The target is a HIT family hydrolase from Bacteria candidate phyla.

Target sequence: MPSIFTRIINGEIPCHKVWEDDRFFAFLDIHPIQPGMTIVVPKKEVEHPFDMADDEYCDLMRAAKRLVPAIQKAAGSLRVGLVIEGLEVPHAHVKLIPISKPADLAQTNARDASPDELAAMAEKIRRNL

Starting antibody Fv, numbered sequentially along each chain: VH: QVQLVQSGAEVKKPGASVKVSCKASGYTFTTDVIHWVRQAPGQGLEWMGRIGRIEGDNKYAPRLQDRVTMTRDTSTSTVYMELSSLRSEDTAVYYCARLDPWYETVMAYWGQGTTVTVSS VL: DVVMTQSPLSLPVTLGQPASISCKSSQSVEDEYGYRLFNWFQQRPGQSPRRLIYEVSNRSSGVPDRFSGSGSGTDFTLKISRVEAEDVGVYYCMQQLQLPFTFGQGTRLEIK

A model of the two together, with the target as the first chain:
């Protein structure tokens, strides 16, 4: 069965897309730990980033790194944290989380964001790419 | 302003094939996901399938799966739907529809429709 | 397949009066991640379908605020607060929970 991220990539489930190329796709988490939390995924379904071939893994990291300045500026944070944990969705992904203090990474910060909030954030990120 | 422009009406005999085109124009031509929906005369809407962003990962309605093929020509921003072994019950208007380009919500923009008539 | 059942199938309405269309799905169209995978479409006579409502309750661009969607689980409603002549047509609900995507049978709205 395809992962939820594969369904999002293929337009079966809606998302707030911030960027894509021929191999990677990036969109906002609807339950962000911090406003602007972005998910970066390979379009090719693989279960975990550490199972990817080294060159594909490095390309995923480069894609994620390229998005950081736009996310940081849009969210107004001091940094963007990068997290790989992968316990909920069996599709390799990198979480980019705007942070200004260590506690900003806490999973307990997660909350539902409204469609209007997500649309506004996605537009801000895209404008800064 | 996103527009989807479909090819013109077709008249076919039973057993033939039809290939309907759908071309994006206007805004950007990033048309990675296109859904196809058909409507027989006086009937409701039937989802036929979609061409997705992942190459080779097209999905089709099970009842049409053996007869439908969807392809993409990225150089012209055009998607094609081909239906083979046509029968009279395939007479319908065929629509392509795409996502909203940034919120990615389903079937936000529709083509004008292509009438395909299958008659002896 | 998820079955979408609309009622009524025919809806004669007096201009300026409210209208309500019901759609019931054979299973919940809310996925485990909180996506609400339910939409409404309008097809005016001789035209292509037009999306009215996405994700249960969000109006598409250019849709008048007299249209509203609501519901949860398996029971959904499209309301028109004051029917206008341009609202004549057929209305379809659609689920996007799973493939194949499926539509309701349609509700034909007419001015009586």
């Amino acid at each position: 069965m395809p992962s939820i991220f594969t369904r999002i990539i293929n337009g079966e489930i809606p998302c707030h897309k911030v960027w894509e190329d021929d191999r990677f796709f990036a969109f906002l988490d609807i339950h962000p730990i911090q406003p602007g939390m972005t998910i970066v995924v390979p379009k090719k379904e693989v279960e975990h980033p550490f199972d990817m071939a080294d060159d594909e893994y490095c390309d995923l990291m480069r894609a994620a790194k390229r998005l950081v300045p736009a996310i940081q500026k849009a969210a107004g944070s001091l940094r963007v944290g990068l997290v790989i944990e992968g316990l909920e969705v069996p599709h390799a992904h990198v979480k980019l989380i705007p942070i200004s203090k260590p506690a900003d990474l806490a999973q307990t910060n997660a909350r539902d964001a409204s469609p209007d909030e997500l649309a506004a954030m996605a537009e801000k990120i895209r404008r800064n790419l | 302003q996103v527009q989807l422009v479909q090819s013109g009406a077709e008249v076919k005999k039973p057993g033939a094939s039809v290939k309907v085109s759908c071309k994006a124009s206007g805004y950007t031509f990033t048309t990675d996901v296109i859904h196809w929906v058909r409507q027989a005369p006086g009937q409701g809407l039937e989802w036929m399938g979609r061409i997705g962003r992942i190459e080779g990962d097209n999905k089709y309605a099970p009842r049409l799966q053996d007869r439908v093929t969807m392809t993409r020509d990225t150089s012209t921003s055009t998607v094609y739907m081909e239906l083979s072994s046509l029968r009279s019950e395939d007479t319908a208007v065929y629509y392509c529809a795409r996502l909203d380009p940034w919120y990615e919500t389903v079937m936000a923009y529709w083509g004008q429709g292509t009438t395909v008539t299958v008659s002896s | 397949d998820v079955v979408m059942t609309q009622s009524p199938l025919s809806l004669p309405v007096t201009l300026g009066q409210p209208a309500s269309i019901s759609c019931k799905s054979s299973q919940s169209v809310e996925d485990e991640y909180g996506y609400r995978l339910f939409n409404w479409f309008q097809q005016r006579p001789g035209q292509s379908p037009r999306r009215l409502i996405y994700e249960v309750s969000n109006r598409s661009s250019g849709v008048p605020d007299r249209f509203s969607g609501s519901g949860s689980g398996t029971d959904f409603t499209l309301k028109i607060s004051r029917v206008e002549a341009e609202d004549v047509g057929v209305y379809y609900c659609m689920q996007q929970l799973q493939l194949p995507f499926t539509f309701g049978q349609g509700t034909r709205l007419e001015i009586k």

All structures and binding outcomes here are computational estimates, and none has been measured.

What happens when VH p.Ile54Val is paired with VL p.Leu99Tyr? VH Ile54 lies against target Ile9, Asn10 and Lys43, with a backbone hydrogen bond to Asn10, while VL Leu99 touches target Glu12.

The candidate ranks better and becomes the parent sequence. The pose shifts: VH Val54 keeps only the Lys43 contact, VL Tyr99 hydrogen-bonds to target Glu12, and VH Thr31 gains a hydrogen bond to target Lys43. These polar contacts may help, but neither swap can be credited alone.

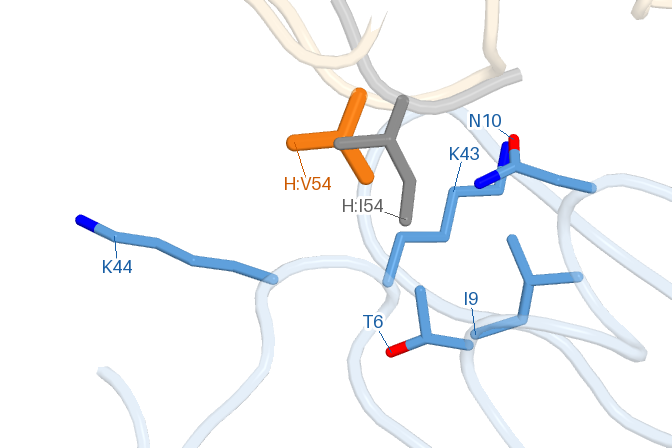
VH p.Ile54Val, with the old side chain in gray, the new one in orange and target residues, including Ile9, Asn10 and Lys43, in blue. Each close-up shows one of several predicted models, with close polar atoms joined by dashes; the description keeps to bonds found in a majority of the models.

How do VH p.Trp102Asp and p.Tyr103Ile fare together in CDR-H3? VH Trp102 rests against target Lys17 and Arg126 and forms a backbone-to-backbone hydrogen bond with Lys17. VH Tyr103 covers target Pro14, Cys15 and His16.

Predicted binding is weaker, so the parent sequence stays. The pose shifts, and neither new residue holds a steady contact with the target. The broad aromatic rings probably cover surface that smaller side chains cannot reach.

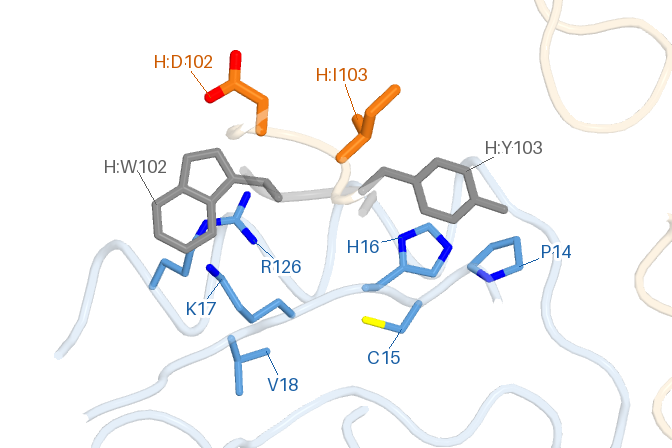
VH p.Trp102Asp and p.Tyr103Ile, shown with target Pro14, Cys15, His16, Lys17 and Arg126.

What follows from VH p.Thr31Val with VH p.Thr105Ser? VH Thr31 hydrogen-bonds to target Lys43, and VH Thr105 only grazes target Pro14.

The modelled interface deteriorates, and both swaps are dropped. VH Val31 merely brushes target Glu20, while VH Ser105 sits lightly by target Gly11 and Pro14. Valine resembles threonine in shape but has no hydroxyl, so the lost bond to the lysine is a plausible cause, although the second swap may contribute.

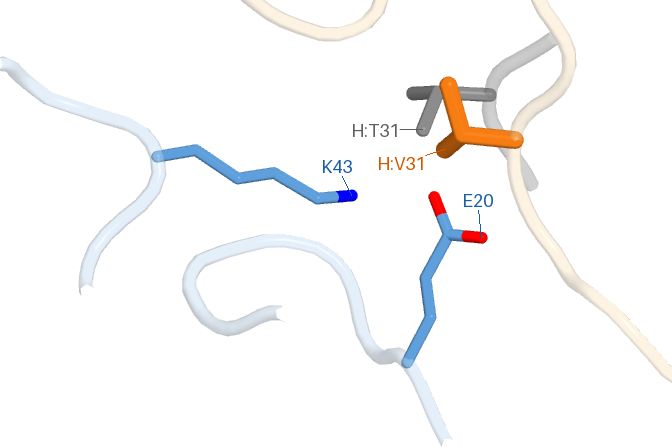
VH p.Thr31Val, shown with target Glu20 and Lys43.

Does VL p.Phe101Tyr make a difference on its own? In the parent sequence, this CDR-L3 phenylalanine has no consistent contact with the target.

Predicted affinity rises, and the swap is carried forward. VL Tyr101 just reaches target Glu12. Its hydroxyl may suit the polar surroundings of that carboxylate, but so faint a contact does not fully explain the gain.

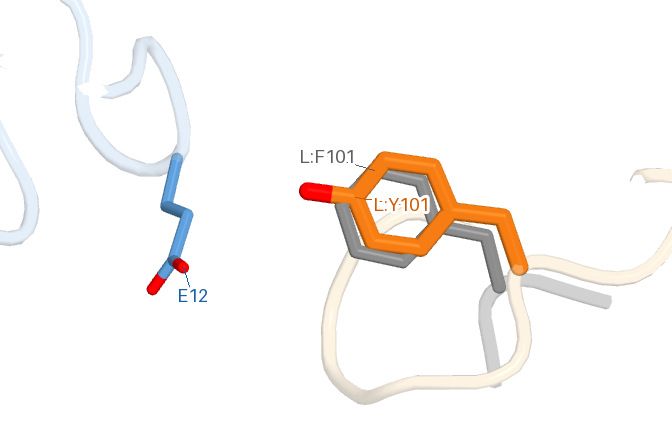
VL p.Phe101Tyr, shown with target Glu12.

What is the effect of combining VH p.Arg53Ser with VL p.Gln96Lys? VH Arg53 forms a salt bridge with target Glu20, makes hydrogen bonds with Ile9 and Asn10, and touches Phe25, though it lies near the like charges of target Lys17 and Lys43. VL Gln96 hydrogen-bonds to the backbone of target Glu12.

This candidate is inferior by the score and is set aside. The antibody adopts a different pose, with VH Ser53 scarcely reaching target Asn10. VL Lys96 touches target Ile13 and bonds through its backbone to target Arg7. Losing the arginine's network probably matters, but the pairing leaves that unproven.

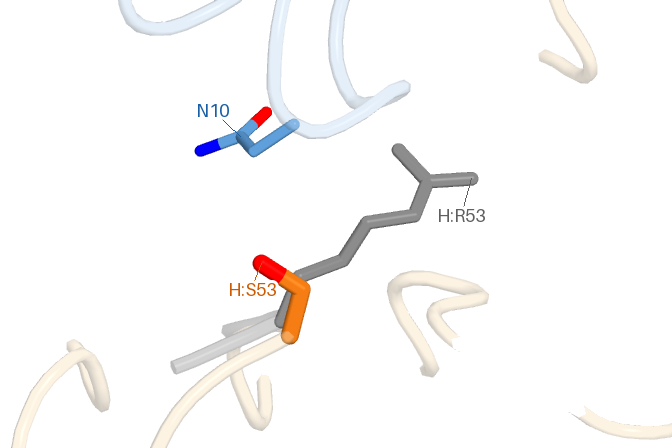
VH p.Arg53Ser, shown with target Asn10 and with the old binder laid onto the new pose.

Where does a candidate carrying VH p.Asp57Gln and p.Glu104Tyr rank? VH Asp57 hydrogen-bonds to target Asn10. VH Glu104 pairs its backbone with that of target Cys15 and forms a salt bridge with target Lys17, while lying near the like charge of target Glu20.

It ranks far worse, leaving the parent sequence unchanged. VH Gln57 keeps the Asn10 bond, and VH Tyr104 spreads over target Ile8, Gly11, Pro14, Cys15 and Phe25. However, the Lys17 salt bridge disappears, as does one between VH Arg50 and target Glu12. Wider packing apparently fails to make up for these charge pairs.

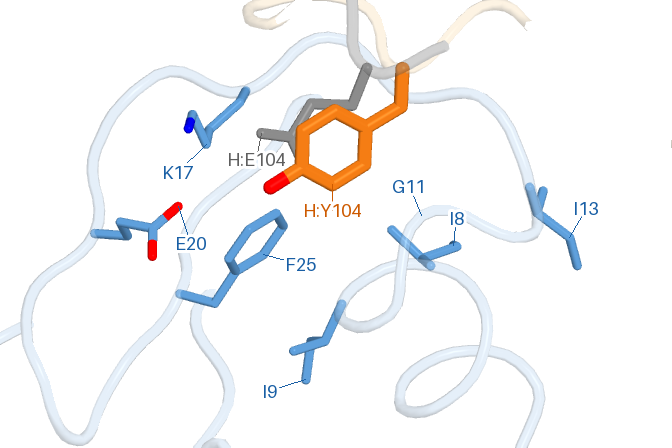
VH p.Glu104Tyr, shown with target Ile8, Gly11, Lys17, Glu20 and Phe25.

How does the interface respond to VL p.Val29Leu plus VL p.Tyr99Phe? VL Val29 makes no lasting target contact, whereas VL Tyr99 both leans on and hydrogen-bonds to target Glu12.

Predicted affinity falls, and the pair is not kept. VL Leu29 also lacks a steady contact, and VL Phe99 still touches Glu12 but without the hydrogen bond. It is tempting to blame the missing hydroxyl, yet the larger leucine could equally be disturbing CDR-L1 from within.

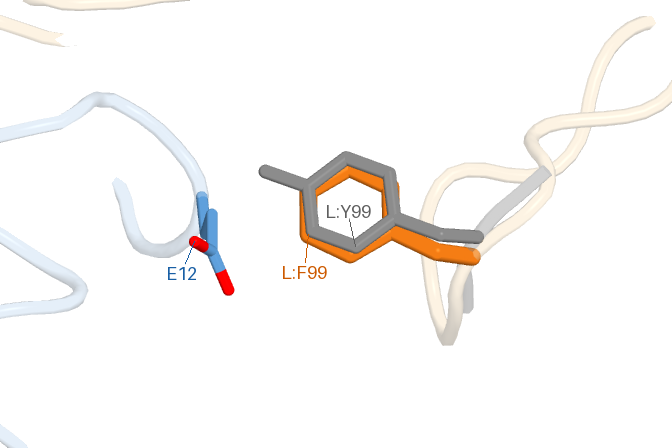
VL p.Tyr99Phe, shown with target Glu12.

What if VL p.Tyr99Phe comes with VL p.Gln96Asn instead? Both original residues hydrogen-bond to target Glu12, the glutamine to its backbone.

The modelled interface improves, making this the new parent sequence. VL Phe99 rests against Glu12, which VL Asn96 only skims. Elsewhere, VH Thr30 meets target Asp22, and VH Thr105 and VL Leu37 settle against target Pro14. The two hydrogen bonds thus seem dispensable here, and the gain may come from a closer fit of the other loops. Neither swap is isolated as the cause.

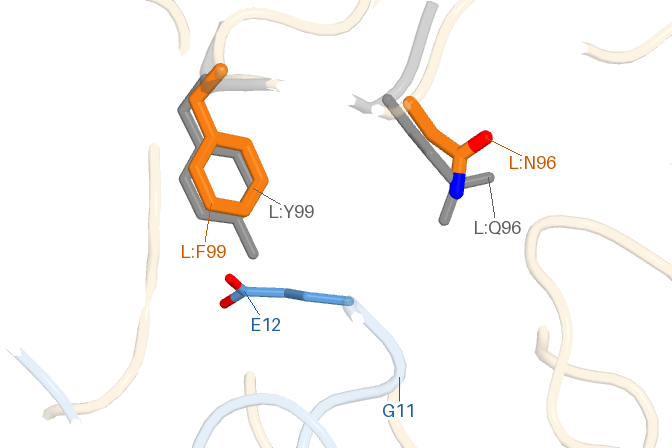
VL p.Tyr99Phe and p.Gln96Asn, shown with target Gly11 and Glu12.

What comes of VH p.Glu104Asp together with VL p.Phe99Met? VH Glu104 touches target Phe25 alongside its backbone bond to Cys15 and salt bridge with Lys17. VL Phe99 lies against target Glu12.

The candidate ranks worse and is discarded. VL Met99 retains the Glu12 contact, but VH Asp104 holds only Cys15. Aspartate carries the same charge on a shorter arm, which probably leaves the lysine out of reach, though the methionine may share the blame.

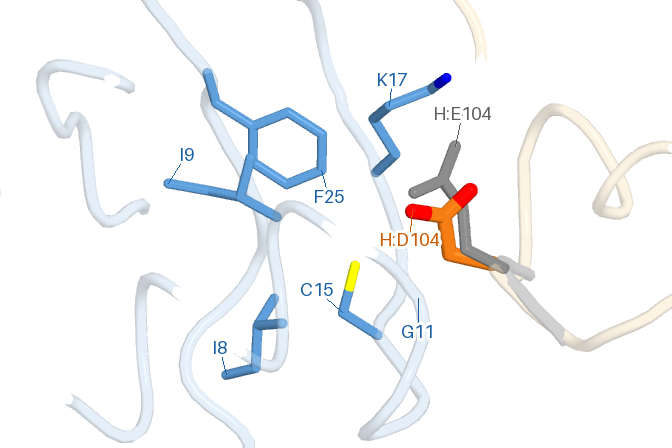
VH p.Glu104Asp, shown with target Cys15, Lys17 and Phe25.

How does the single swap VH p.Leu99Trp compare with the parent sequence? This CDR-H3 leucine sits against target Gly11.

Predicted binding is far weaker, so the leucine stays. No reliable binding arrangement emerges, and new contacts cannot be read. Glycine has no side chain and lets a partner approach the backbone closely, so there may be no room for a bulky indole.

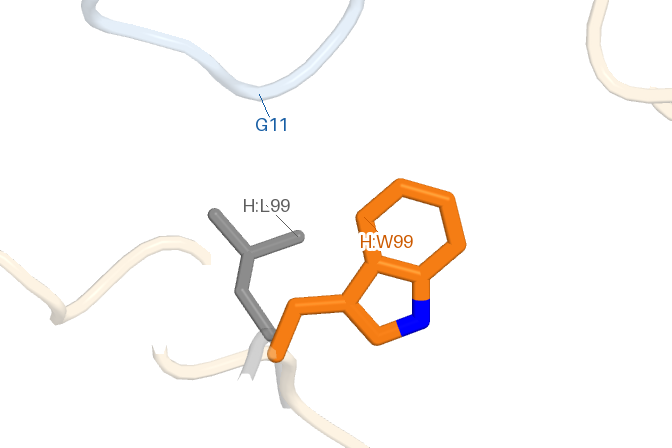
VH p.Leu99Trp, shown with target Gly11 and with the variant laid onto the earlier design's pose.

And what of VH p.Leu99Tyr combined with VH p.Pro101Thr? Besides the leucine's contact with target Gly11, the backbone of VH Pro101 hydrogen-bonds to target Lys17.

Predicted affinity falls steeply, and neither swap is retained. Again the antibody cannot be placed with confidence. This fits crowding by an aromatic ring at VH position 99, although removing the proline could also loosen the loop.

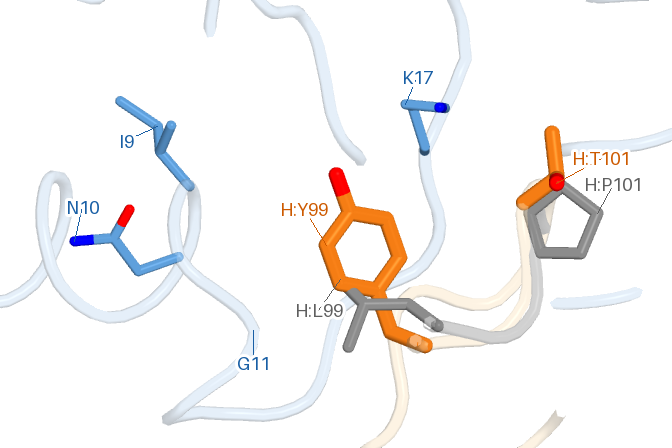
VH p.Pro101Thr and p.Leu99Tyr, shown with target Ile9, Asn10, Gly11 and Lys17.

What does VH p.Tyr103Ala do by itself? The tyrosine lies across target Pro14, Cys15 and His16.

By the score this candidate is far inferior, and the parent sequence stands. VH Ala103 makes only a backbone-to-backbone hydrogen bond with target Cys15. Neighbouring VH Glu104 loses its own bond to that backbone and its packing against target Lys17. The ring therefore seems both to cover the target and to hold the loop in register.

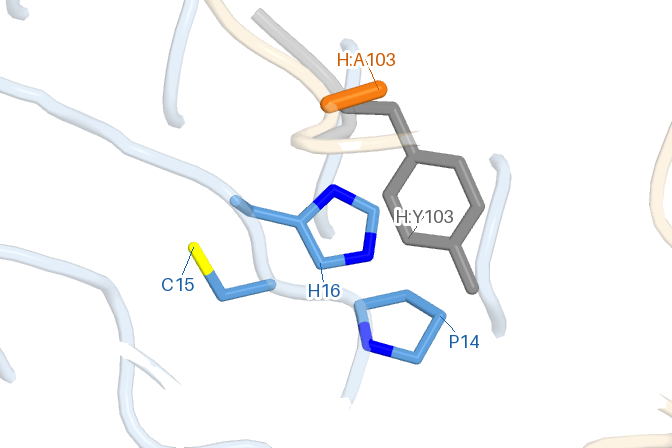
VH p.Tyr103Ala, shown with target Pro14, Cys15 and His16.

Which way does VL p.Phe99Arg move the prediction? The phenylalanine rests against the negatively charged target Glu12.

The modelled interface deteriorates, so phenylalanine remains. VL Arg99 does form a salt bridge with Glu12, but packing is lost between VH Thr30 and target Asp22 and between VH Glu104 and target Phe25. Since VH Arg50 already pairs with Glu12, a second positive charge may add too little to repay the cost of shedding its water.

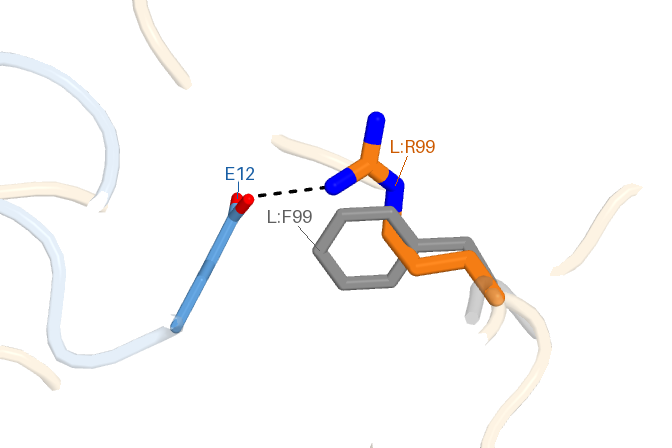
VL p.Phe99Arg, shown with target Glu12.

What results from VH p.Arg50Gly alongside VL p.Leu37Met? VH Arg50 touches target Asn10 and makes that salt bridge with Glu12, while VL Leu37 contacts target Pro14.

The candidate ranks worse and is not adopted. VL Met37 preserves the Pro14 contact, but VH Gly50 has no stable hold on the target. The missing salt bridge is the likelier cause, although the swaps are not tested separately.

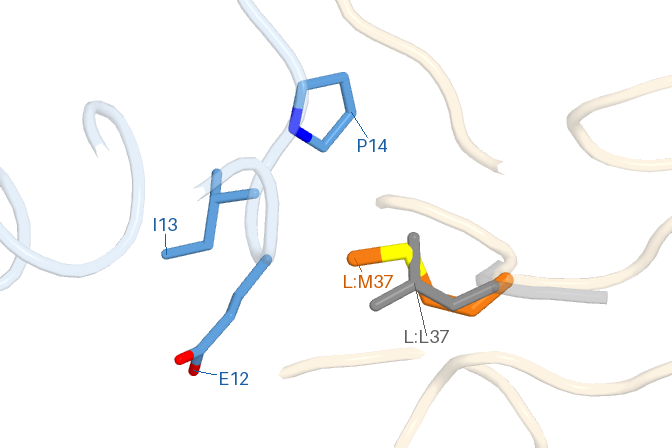
VL p.Leu37Met, shown with target Glu12, Ile13 and Pro14.

The best design overall carries VH p.Ile54Val with VL p.Gln96Asn, p.Leu99Phe and p.Phe101Tyr. It ranks far better than the starting antibody, and its interface is predicted with confidence.

Final sequence: VH: QVQLVQSGAEVKKPGASVKVSCKASGYTFTTDVIHWVRQAPGQGLEWMGRIGRVEGDNKYAPRLQDRVTMTRDTSTSTVYMELSSLRSEDTAVYYCARLDPWYETVMAYWGQGTTVTVSS VL: DVVMTQSPLSLPVTLGQPASISCKSSQSVEDEYGYRLFNWFQQRPGQSPRRLIYEVSNRSSGVPDRFSGSGSGTDFTLKISRVEAEDVGVYYCMQNLQFPYTFGQGTRLEIK

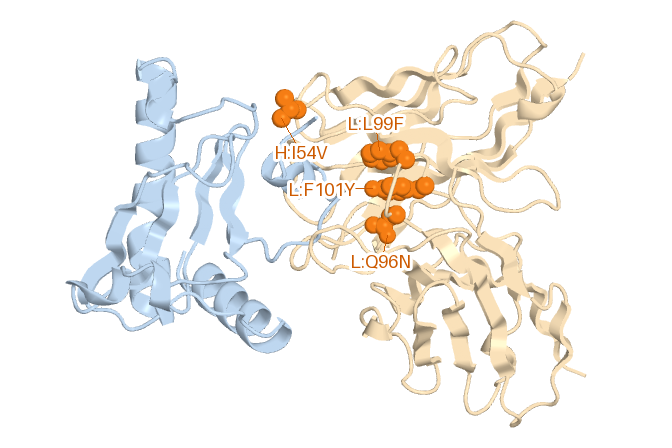
The whole final complex, with the target in pale blue, the binder in pale orange and side chains that differ from the start as orange spheres.

The predictions favor a binder whose VH loops grip the target from Ile9 to Lys17. In CDR-H3, that means leucine at VH 99 against target Gly11, aromatic rings at VH 102 and 103, and a glutamate at VH 104 long enough to reach target Lys17. VH Arg50 and Arg53 complement target Glu12 and Glu20, and VH Thr31 offers a hydroxyl to target Lys43. Of these preferences, only VH Leu99 and Tyr103 rest on single swaps.

Around target Glu12, the predictions favor tyrosine at VL 101 and, as a pair, asparagine at VL 96 with phenylalanine at VL 99. They argue against arginine at VL 99, bulky rings at VH 99, trimming the CDR-H3 aromatics, and shortening or removing the VH side chains that form salt bridges.